# Side-chain edits in a nanobody against a small CPxCG-related zinc finger protein

The target was a bacterial small CPxCG-related zinc finger protein: MNRIDRAFDTRPDLEREWLQDNTWCDACGEADLGMTSPYEYEQDGRIYVEGQCRRCGRQVRSEVKVENAG

The starting binder was a nanobody (VHH): QVQLQESGGGLVQAGSSLRLACAATGSTSSIGLMGWYRQAPGKQRGMVAIILTSGRTSYADSVKGRFTISRDNAKNTVYLQMNSLKPEDTATYYCHAADSRPTIGYKGEGYYWGQGTQVTVSS

In silico complex, binder last:
Amino acid sequence: MNRIDRAFDTRPDLEREWLQDNTWCDACGEADLGMTSPYEYEQDGRIYVEGQCRRCGRQVRSEVKVENAG
Amino acid sequence: QVQLQESGGGLVQAGSSLRLACAATGSTSSIGLMGWYRQAPGKQRGMVAIILTSGRTSYADSVKGRFTISRDNAKNTVYLQMNSLKPEDTATYYCHAADSRPTIGYKGEGYYWGQGTQVTVSS
């Protein structure tokens, strides 16, 4: 399936901040450098938040996996 | 893997107080965000309150000044003190937690939802 846009800005402020801060940058080899210009989408039944590494500007992407815990 | 267990819901009269609790068990060391969402029939699930391990909090405008979220990091338990309850607070309240999943060279966020606890506020 192609990407399906999601409304990142409907998430609560602290959740958006947490998602933007908790990143992995392959180019820098470092966690938690954060991202700019976050964009949320669904692809193949998986939810992603994607942006640019705050240090190097390369693409970074986090998967948000929703699980039932009870 | 994280399990969430809510407690403290019930039927109360308007103006009453309730305290919800949610205990997280399992692989809880990476939980960075916990909170409460609620859903009334025919409405979308919405944020009520969230709290970070740092103690920073955020509240929905409709509950500010009446509800207080707190967190016991040692017990991995989040609480919602609900004062001055109104009929419009009637909903199923869901515990929510988010963690960073441990994967080599990858960070993903696991989002967890409890089964929900009913809060009903009669006029």

The site comprised a helical stretch of the target (D13, L14, E15, E17, W18 and L19), strand residues R46 and R61 to V66, and loop residues R11, P12, N22 to W24, D26 and E67 to G70. Numbering is sequential along each chain and follows no antibody scheme. Computation, not an assay, supplied every structure and decided every outcome.

Each trial made one edit to the working design, the best binder up to that point, and was compared with it. The starting nanobody, which could not be placed on the target with confidence, was the first working design.

## Trial 1: K107G

The binder's K107, in CDR3, had no assignable contacts when it was reduced to glycine. The predicted outcome for engagement of the target was a loss, and lysine was retained. The variant could not be placed reliably either, so contacts offered no explanation.

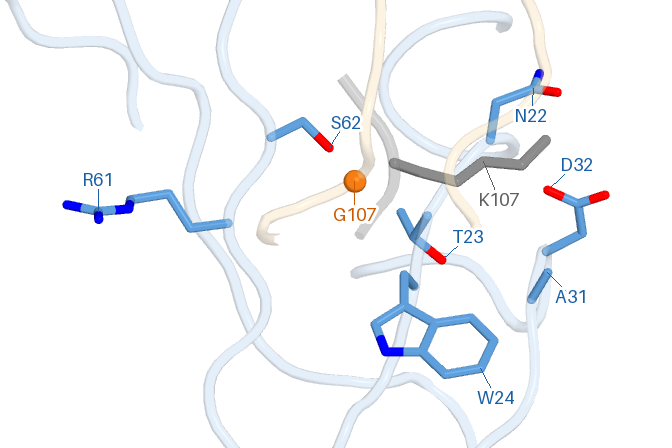
K107G beside target N22, T23, D32 and S62, with the old side chain in gray, the new one in orange and target residues in blue. These views use one predicted model apiece and draw its polar contacts as dashes; the description keeps to bonds found in a majority of the models.

## Trial 2: G105N

G105N added a small amide side chain at a CDR3 position whose partners were unknown. This binder was predicted to bind more weakly than the working design and was set aside. Its placement remained uncertain. Glycine may allow a loop shape that asparagine adopts less readily, but this was conjecture.

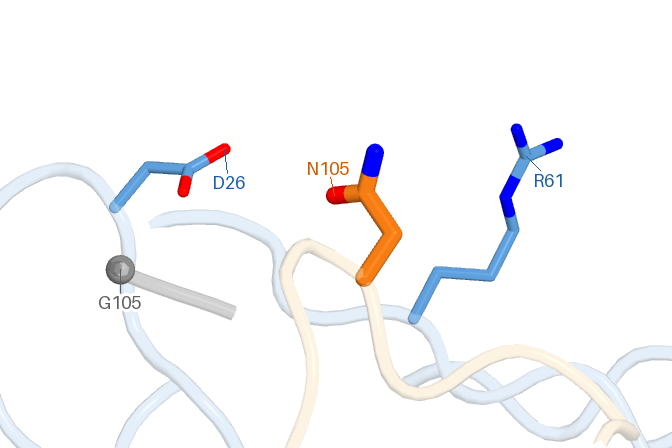
G105N near target D26 and R61, with the old binder laid onto the new pose.

## Trial 3: S58Q

In CDR2, S58, likewise without defined contacts, was lengthened to glutamine. The modelled interaction benefited, and the variant became the working design.

The complex now had a confident arrangement. The binder's Q58 lay against target P12, D13 and L14 and formed hydrogen bonds to the backbone of the latter two. A side chain larger than serine probably helped seat CDR2 at the start of the helix, although the contributions of packing and hydrogen bonding could not be separated here.

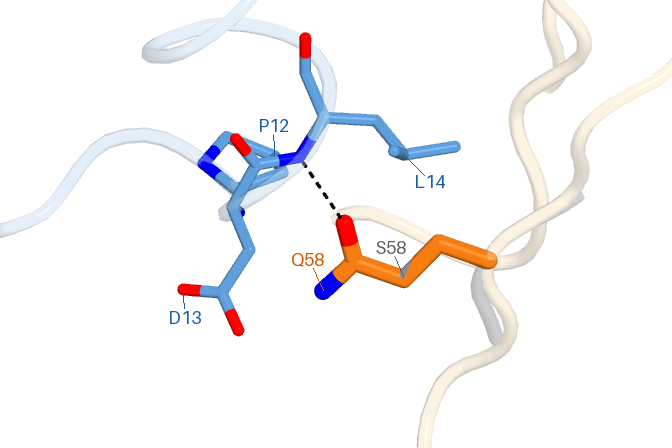
S58Q with target P12, D13 and L14.

## Trial 4: R101L

Leucine replaced R101 of CDR3, which formed a salt bridge with target E67 while lying near the like charge of target K65. The computed outcome was essentially no change, and arginine stayed.

L101 found no steady partner. Elsewhere, binder K107 gained contact with target S62, and binder Y112 left target A69. Removing an attraction and a repulsion together may have had little net effect.

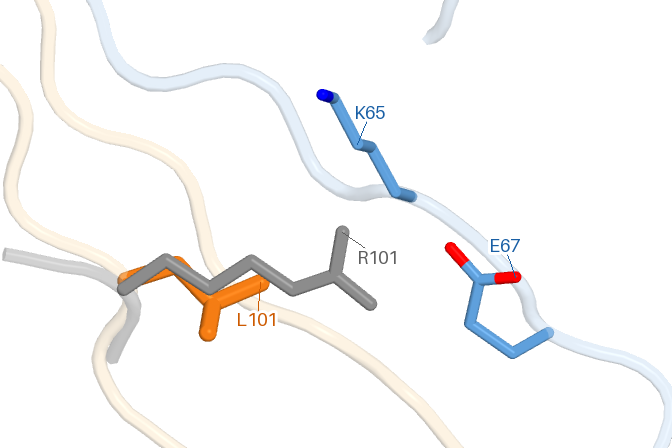
R101L with target K65 and E67.

## Trial 5: L33N

L33, in CDR1, rested against target E15 and was exchanged for asparagine. This binder was predicted to bind far more weakly than the working design and was discarded.

It could no longer be positioned with confidence. Asparagine carries its polar amide close to the backbone and may have lacked the nonpolar reach needed to lie against the target helix.

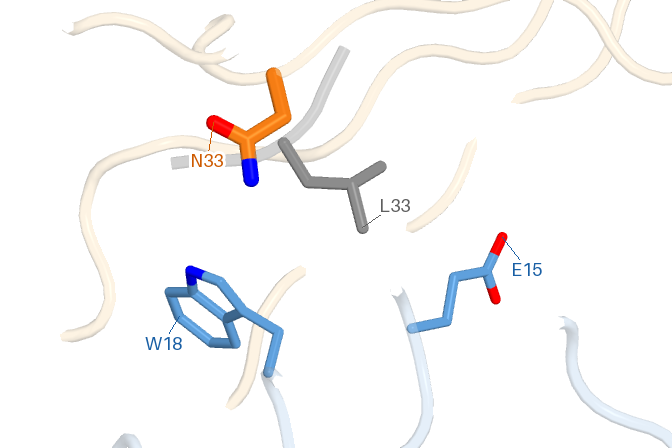
L33N with target E15 and W18.

## Trial 6: L52G

L52G removed a CDR2 side chain that packed against target L14 and W18. The predicted interaction suffered, so leucine was kept.

G52 only grazed target L14, and binder Q58 also lost its packing there. New contacts arose from binder L33 to target L14 and from binder S100 to target N22, along with a backbone hydrogen bond between binder W113 and target E67. These apparently did not make up for uncovering two hydrophobic residues on one face of the helix.

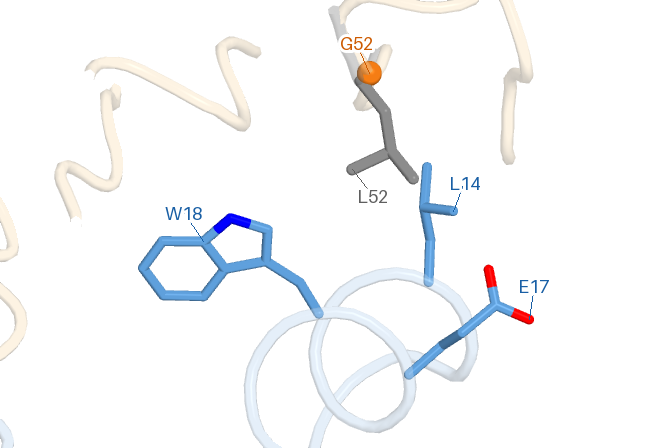
L52G with target L14, E17 and W18.

## Trial 7: Y111G

Glycine was substituted for Y111 of CDR3. The tyrosine had hydrogen-bonded to target E15, pressed against target E15, V64 and V66, and paired its backbone with those of target K65 and E67. The predicted outcome for engagement was a large loss, and the edit was dropped.

No reliable arrangement remained. The ring had bridged the target's helix and strand, so its removal probably emptied a central part of the interface. Glycine can still form backbone hydrogen bonds, but its flexibility tends to destabilize strand pairing.

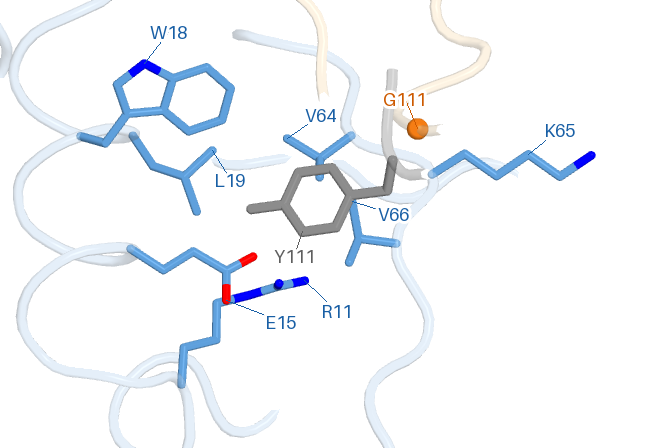
Y111G with target E15, V64, K65 and V66 among the surrounding residues.

## Trial 8: D99F

D99, a CDR3 residue in marginal contact with target W18, became phenylalanine. This binder was expected to bind about as strongly as the working design and was not adopted. F99 also merely brushed target W18, which suggested that the position was poorly placed to bring the two rings together.

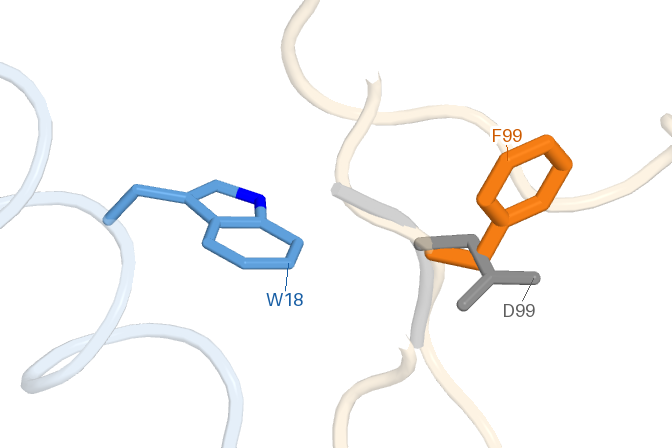
D99F with target W18.

## Trial 9: Y106F

Y106F removed the hydroxyl from a CDR3 tyrosine that lay against target E63 and hydrogen-bonded to it. The modelled interaction was largely unaffected, and tyrosine remained.

F106 lost both contacts and made only glancing ones with target W24 and R61. The hydrogen bond seemed to be worth little, as is common where water can satisfy both partners.

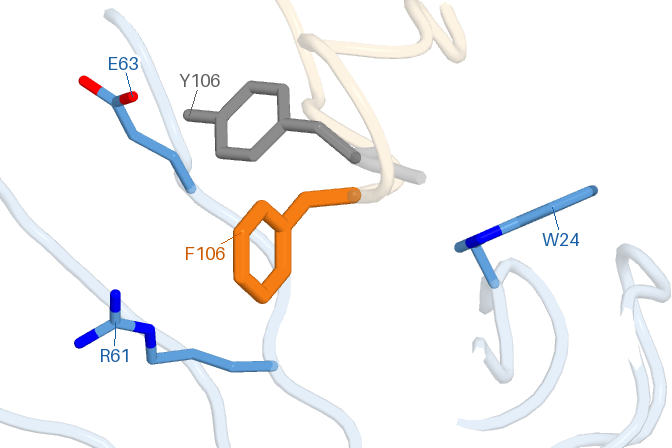
Y106F with target W24, R61 and E63.

## Trial 10: L33E

The CDR1 leucine that touched target E15 was next changed to glutamate. The computed outcome for engagement was a large loss, and the working design kept L33.

The variant had no dependable placement from which to read contacts. A likely cause was repulsion, since the edit put a carboxylate where it would face that of target E15, on an already acidic helix.

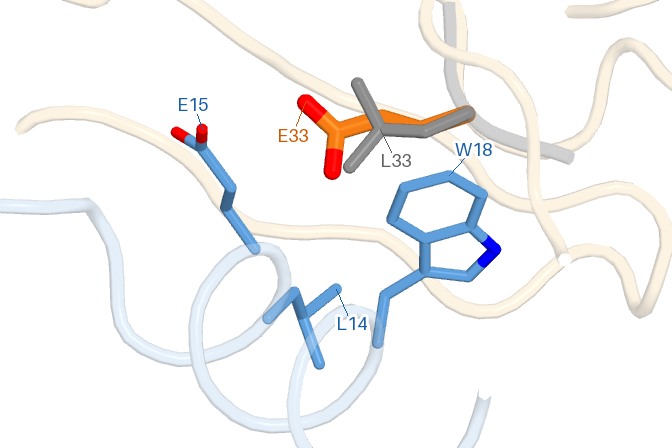
L33E near target L14, E15 and W18, with the variant laid onto the earlier design's pose.

## Trial 11: E109F

Phenylalanine replaced E109 of CDR3, which lay against target W18 and L19 and made backbone hydrogen bonds with target E63 and K65. This binder was predicted to bind far more strongly and became the working design, now carrying S58Q and E109F.

F109 preserved those contacts and extended its packing to target N22, S62 and V64. The binder's Q1 gained a hydrogen bond to target E67, while its L4 and Y112 lost contact with target A69. Burying a charge among tryptophan, leucine and valine is costly, and an aromatic ring probably both avoided that cost and better filled the space between helix and strand.

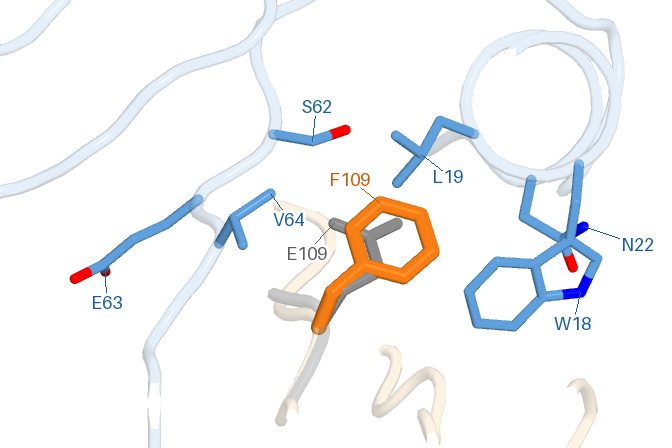
E109F with target W18, L19, N22, S62, E63 and V64.

## Trial 12: L33Q

In the new working design, L33 of CDR1 touched both E15 and W18 of the target, and it was changed to glutamine. The predicted interaction was essentially unaffected, and leucine was retained.

Q33 kept only the contact with target E15, and binder I50 lost contact with target P12. Being longer than asparagine and lacking the charge of glutamate, glutamine may have preserved enough packing without repulsion. However, those two were tried before E109F, which could itself have made the interface more tolerant.

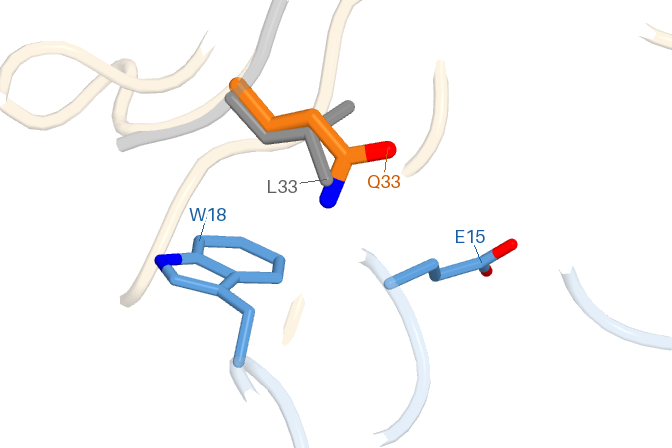
L33Q with target E15 and W18.

## Trial 13: R101N

R101 of CDR3, still in a salt bridge with target E67, was shortened to asparagine. The predicted outcome was no appreciable change, and the edit was not carried forward.

N101 made no lasting contact, and the hydrogen bond from binder Q1 to target E67 also disappeared. Together with R101L, this implied that the salt bridge contributed little overall.

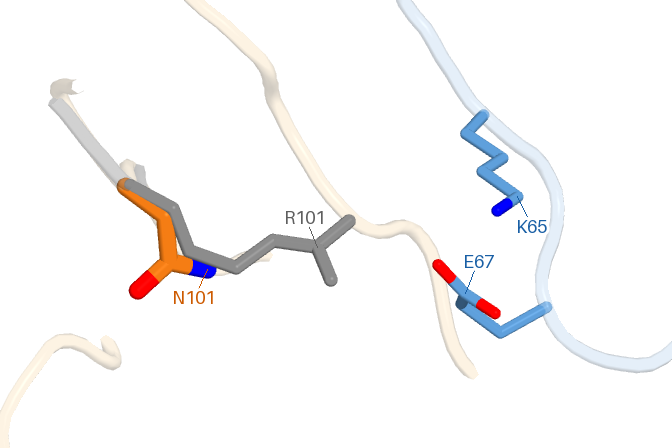
R101N with target K65 and E67.

## Trial 14: S100R

S100R put a long, positive side chain in place of a CDR3 serine that sat against target W18. This binder was computed to bind about as strongly as the working design, which kept serine.

R100 packed against and hydrogen-bonded to target N22 and formed a salt bridge with target D32. Binder K107 traded its packing on target N22 and T23 for contact with target W24 and a salt bridge to target D26, while binder F109 lost target V64. The gains and losses plausibly cancelled.

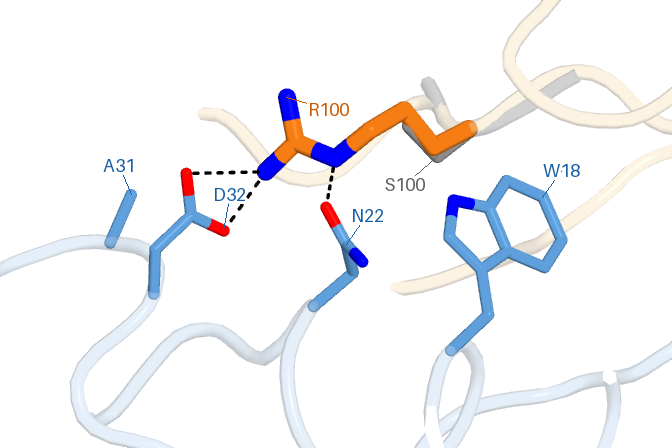
S100R with target W18, N22, A31 and D32.

## Trial 15: Q58T

Threonine replaced Q58 of CDR2, which contacted target P12, D13 and L14 and hydrogen-bonded to the backbone of the last two. The modelled interaction was little affected, and glutamine stayed.

T58 touched only target L14, and binder I50 lost its contact with that residue. The glutamine's hydrogen bonds therefore appeared dispensable, at least with F109 present. Threonine has a methyl group that serine lacks, and modest packing against target L14 may have sufficed.

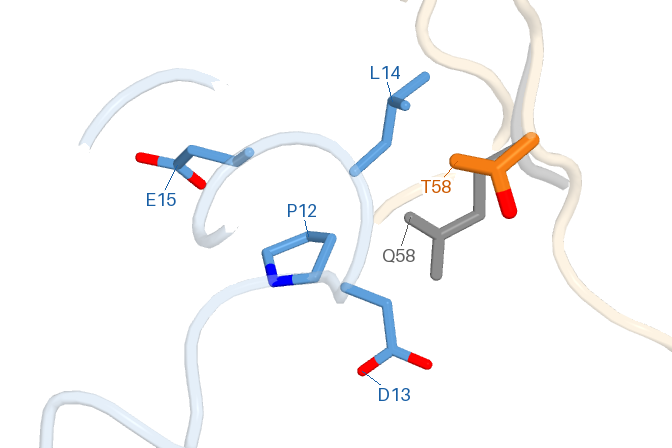
Q58T with target P12, D13, L14 and E15.

## Trial 16: K107R

K107 of CDR3 was exchanged for arginine. The lysine now lay along target N22, T23 and S62, with a salt bridge to target D32 and a backbone hydrogen bond to target E63. The expected outcome for engagement was no real change, and lysine was kept.

R107 reproduced all these contacts and added a hydrogen bond to the backbone of target T23, while binder I50 gained contact with target E15. Either long, positive side chain seemed able to serve here, whereas glycine could supply neither the packing nor the charge.

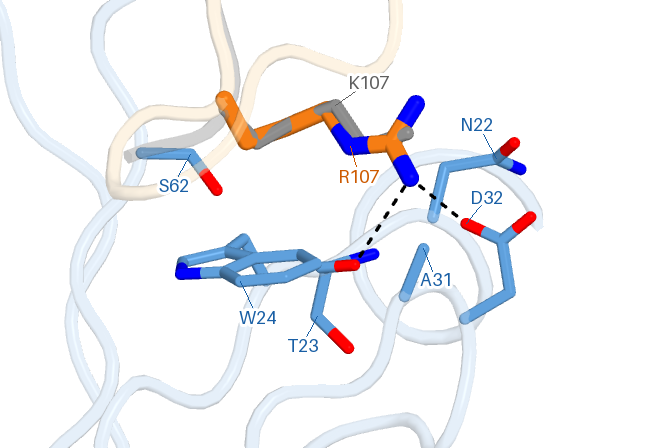
K107R with target N22, T23, D32 and S62 among its neighbours.

## Trial 17: P102F

P102, a CDR3 residue with no consistent target contact, became phenylalanine. This binder was predicted to bind more strongly, and P102F joined S58Q and E109F in the working design.

F102 settled against target W24, although binder F109 lost contact with target V64. The gain probably came from pairing two aromatic surfaces at a previously unused position. Releasing the backbone constraint of proline may also have contributed.

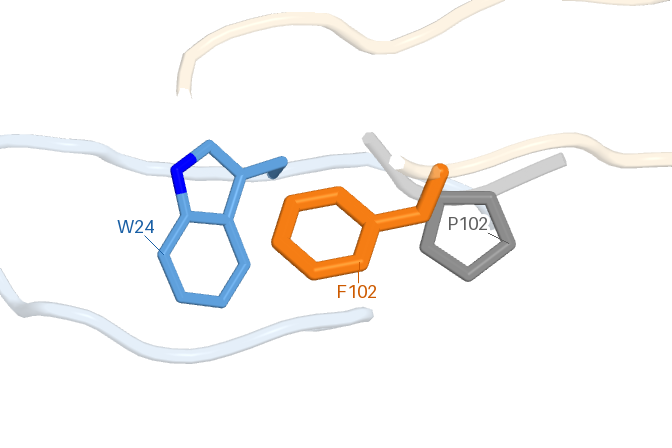
P102F with target W24.

## Trial 18: R56H

Histidine replaced R56 of CDR2, which leaned on target L14 and formed a salt bridge with target E17. The computed interaction was essentially unaffected, and arginine remained. H56 kept the packing without the salt bridge, suggesting that this charge pair added little.

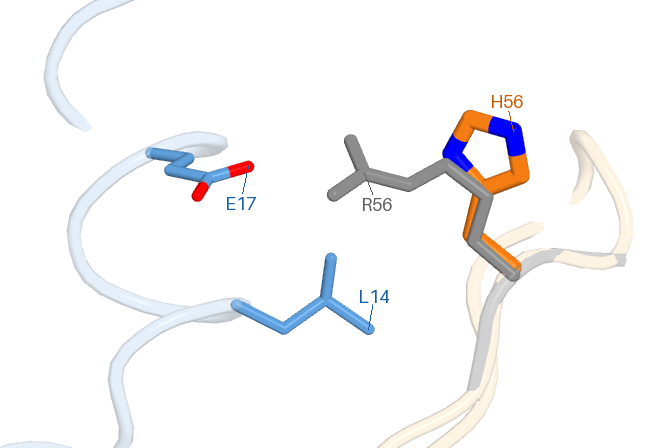
R56H with target L14 and E17.

## The design carrying S58Q, E109F and P102F

The best design overall had this sequence: QVQLQESGGGLVQAGSSLRLACAATGSTSSIGLMGWYRQAPGKQRGMVAIILTSGRTQYADSVKGRFTISRDNAKNTVYLQMNSLKPEDTATYYCHAADSRFTIGYKGFGYYWGQGTQVTVSS

It was predicted to bind far more strongly than the starting nanobody, and its interface was modelled with confidence. CDR1 and CDR2 met the target helix, with binder M47 and I50 against target P12, while CDR3 paired with the target strand and reached across to W18 and W24 of the target.

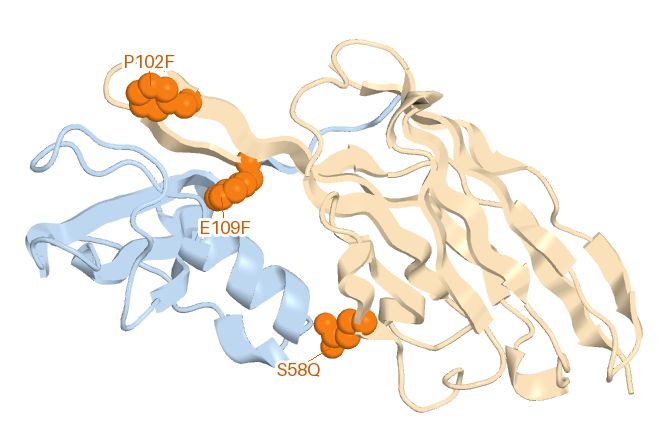
The whole final complex, with the target in pale blue, the binder in pale orange and the side chains from S58Q, E109F and P102F as orange spheres.

## What the target wants from a binder

The predictions favored a CDR3 whose backbone, at positions 107, 109 and 111, paired with target E63, K65 and E67, and whose aromatic side chains covered the adjoining surface. Phenylalanine at binder position 109, against target W18 and L19, gave the largest gain. Tyrosine at 111 linked the target's helix and strand, and phenylalanine at 102 added target W24. Binder position 107 was suited by lysine or arginine.

Along the helix, the predictions favored leucine at binder position 52 to cover target L14 and W18, and glutamine or threonine at 58 to reach target L14. Binder position 33 called for an uncharged side chain able to pack on target E15, either leucine or glutamine. Threonine at 58 and glutamine at 33 were tested only with F109 present.

The predictions disfavored glycine at binder positions 52, 107 and 111, glutamate at 33 and 109, and asparagine at 33 and 105. The salt bridges of binder R56 and R101 and the hydrogen bond of binder Y106 could each be given up at little predicted cost, and neither a ring at 99 nor a new salt bridge from 100 helped. On the whole, the modelled interface rewarded covering the target's hydrophobic side chains more than adding polar contacts.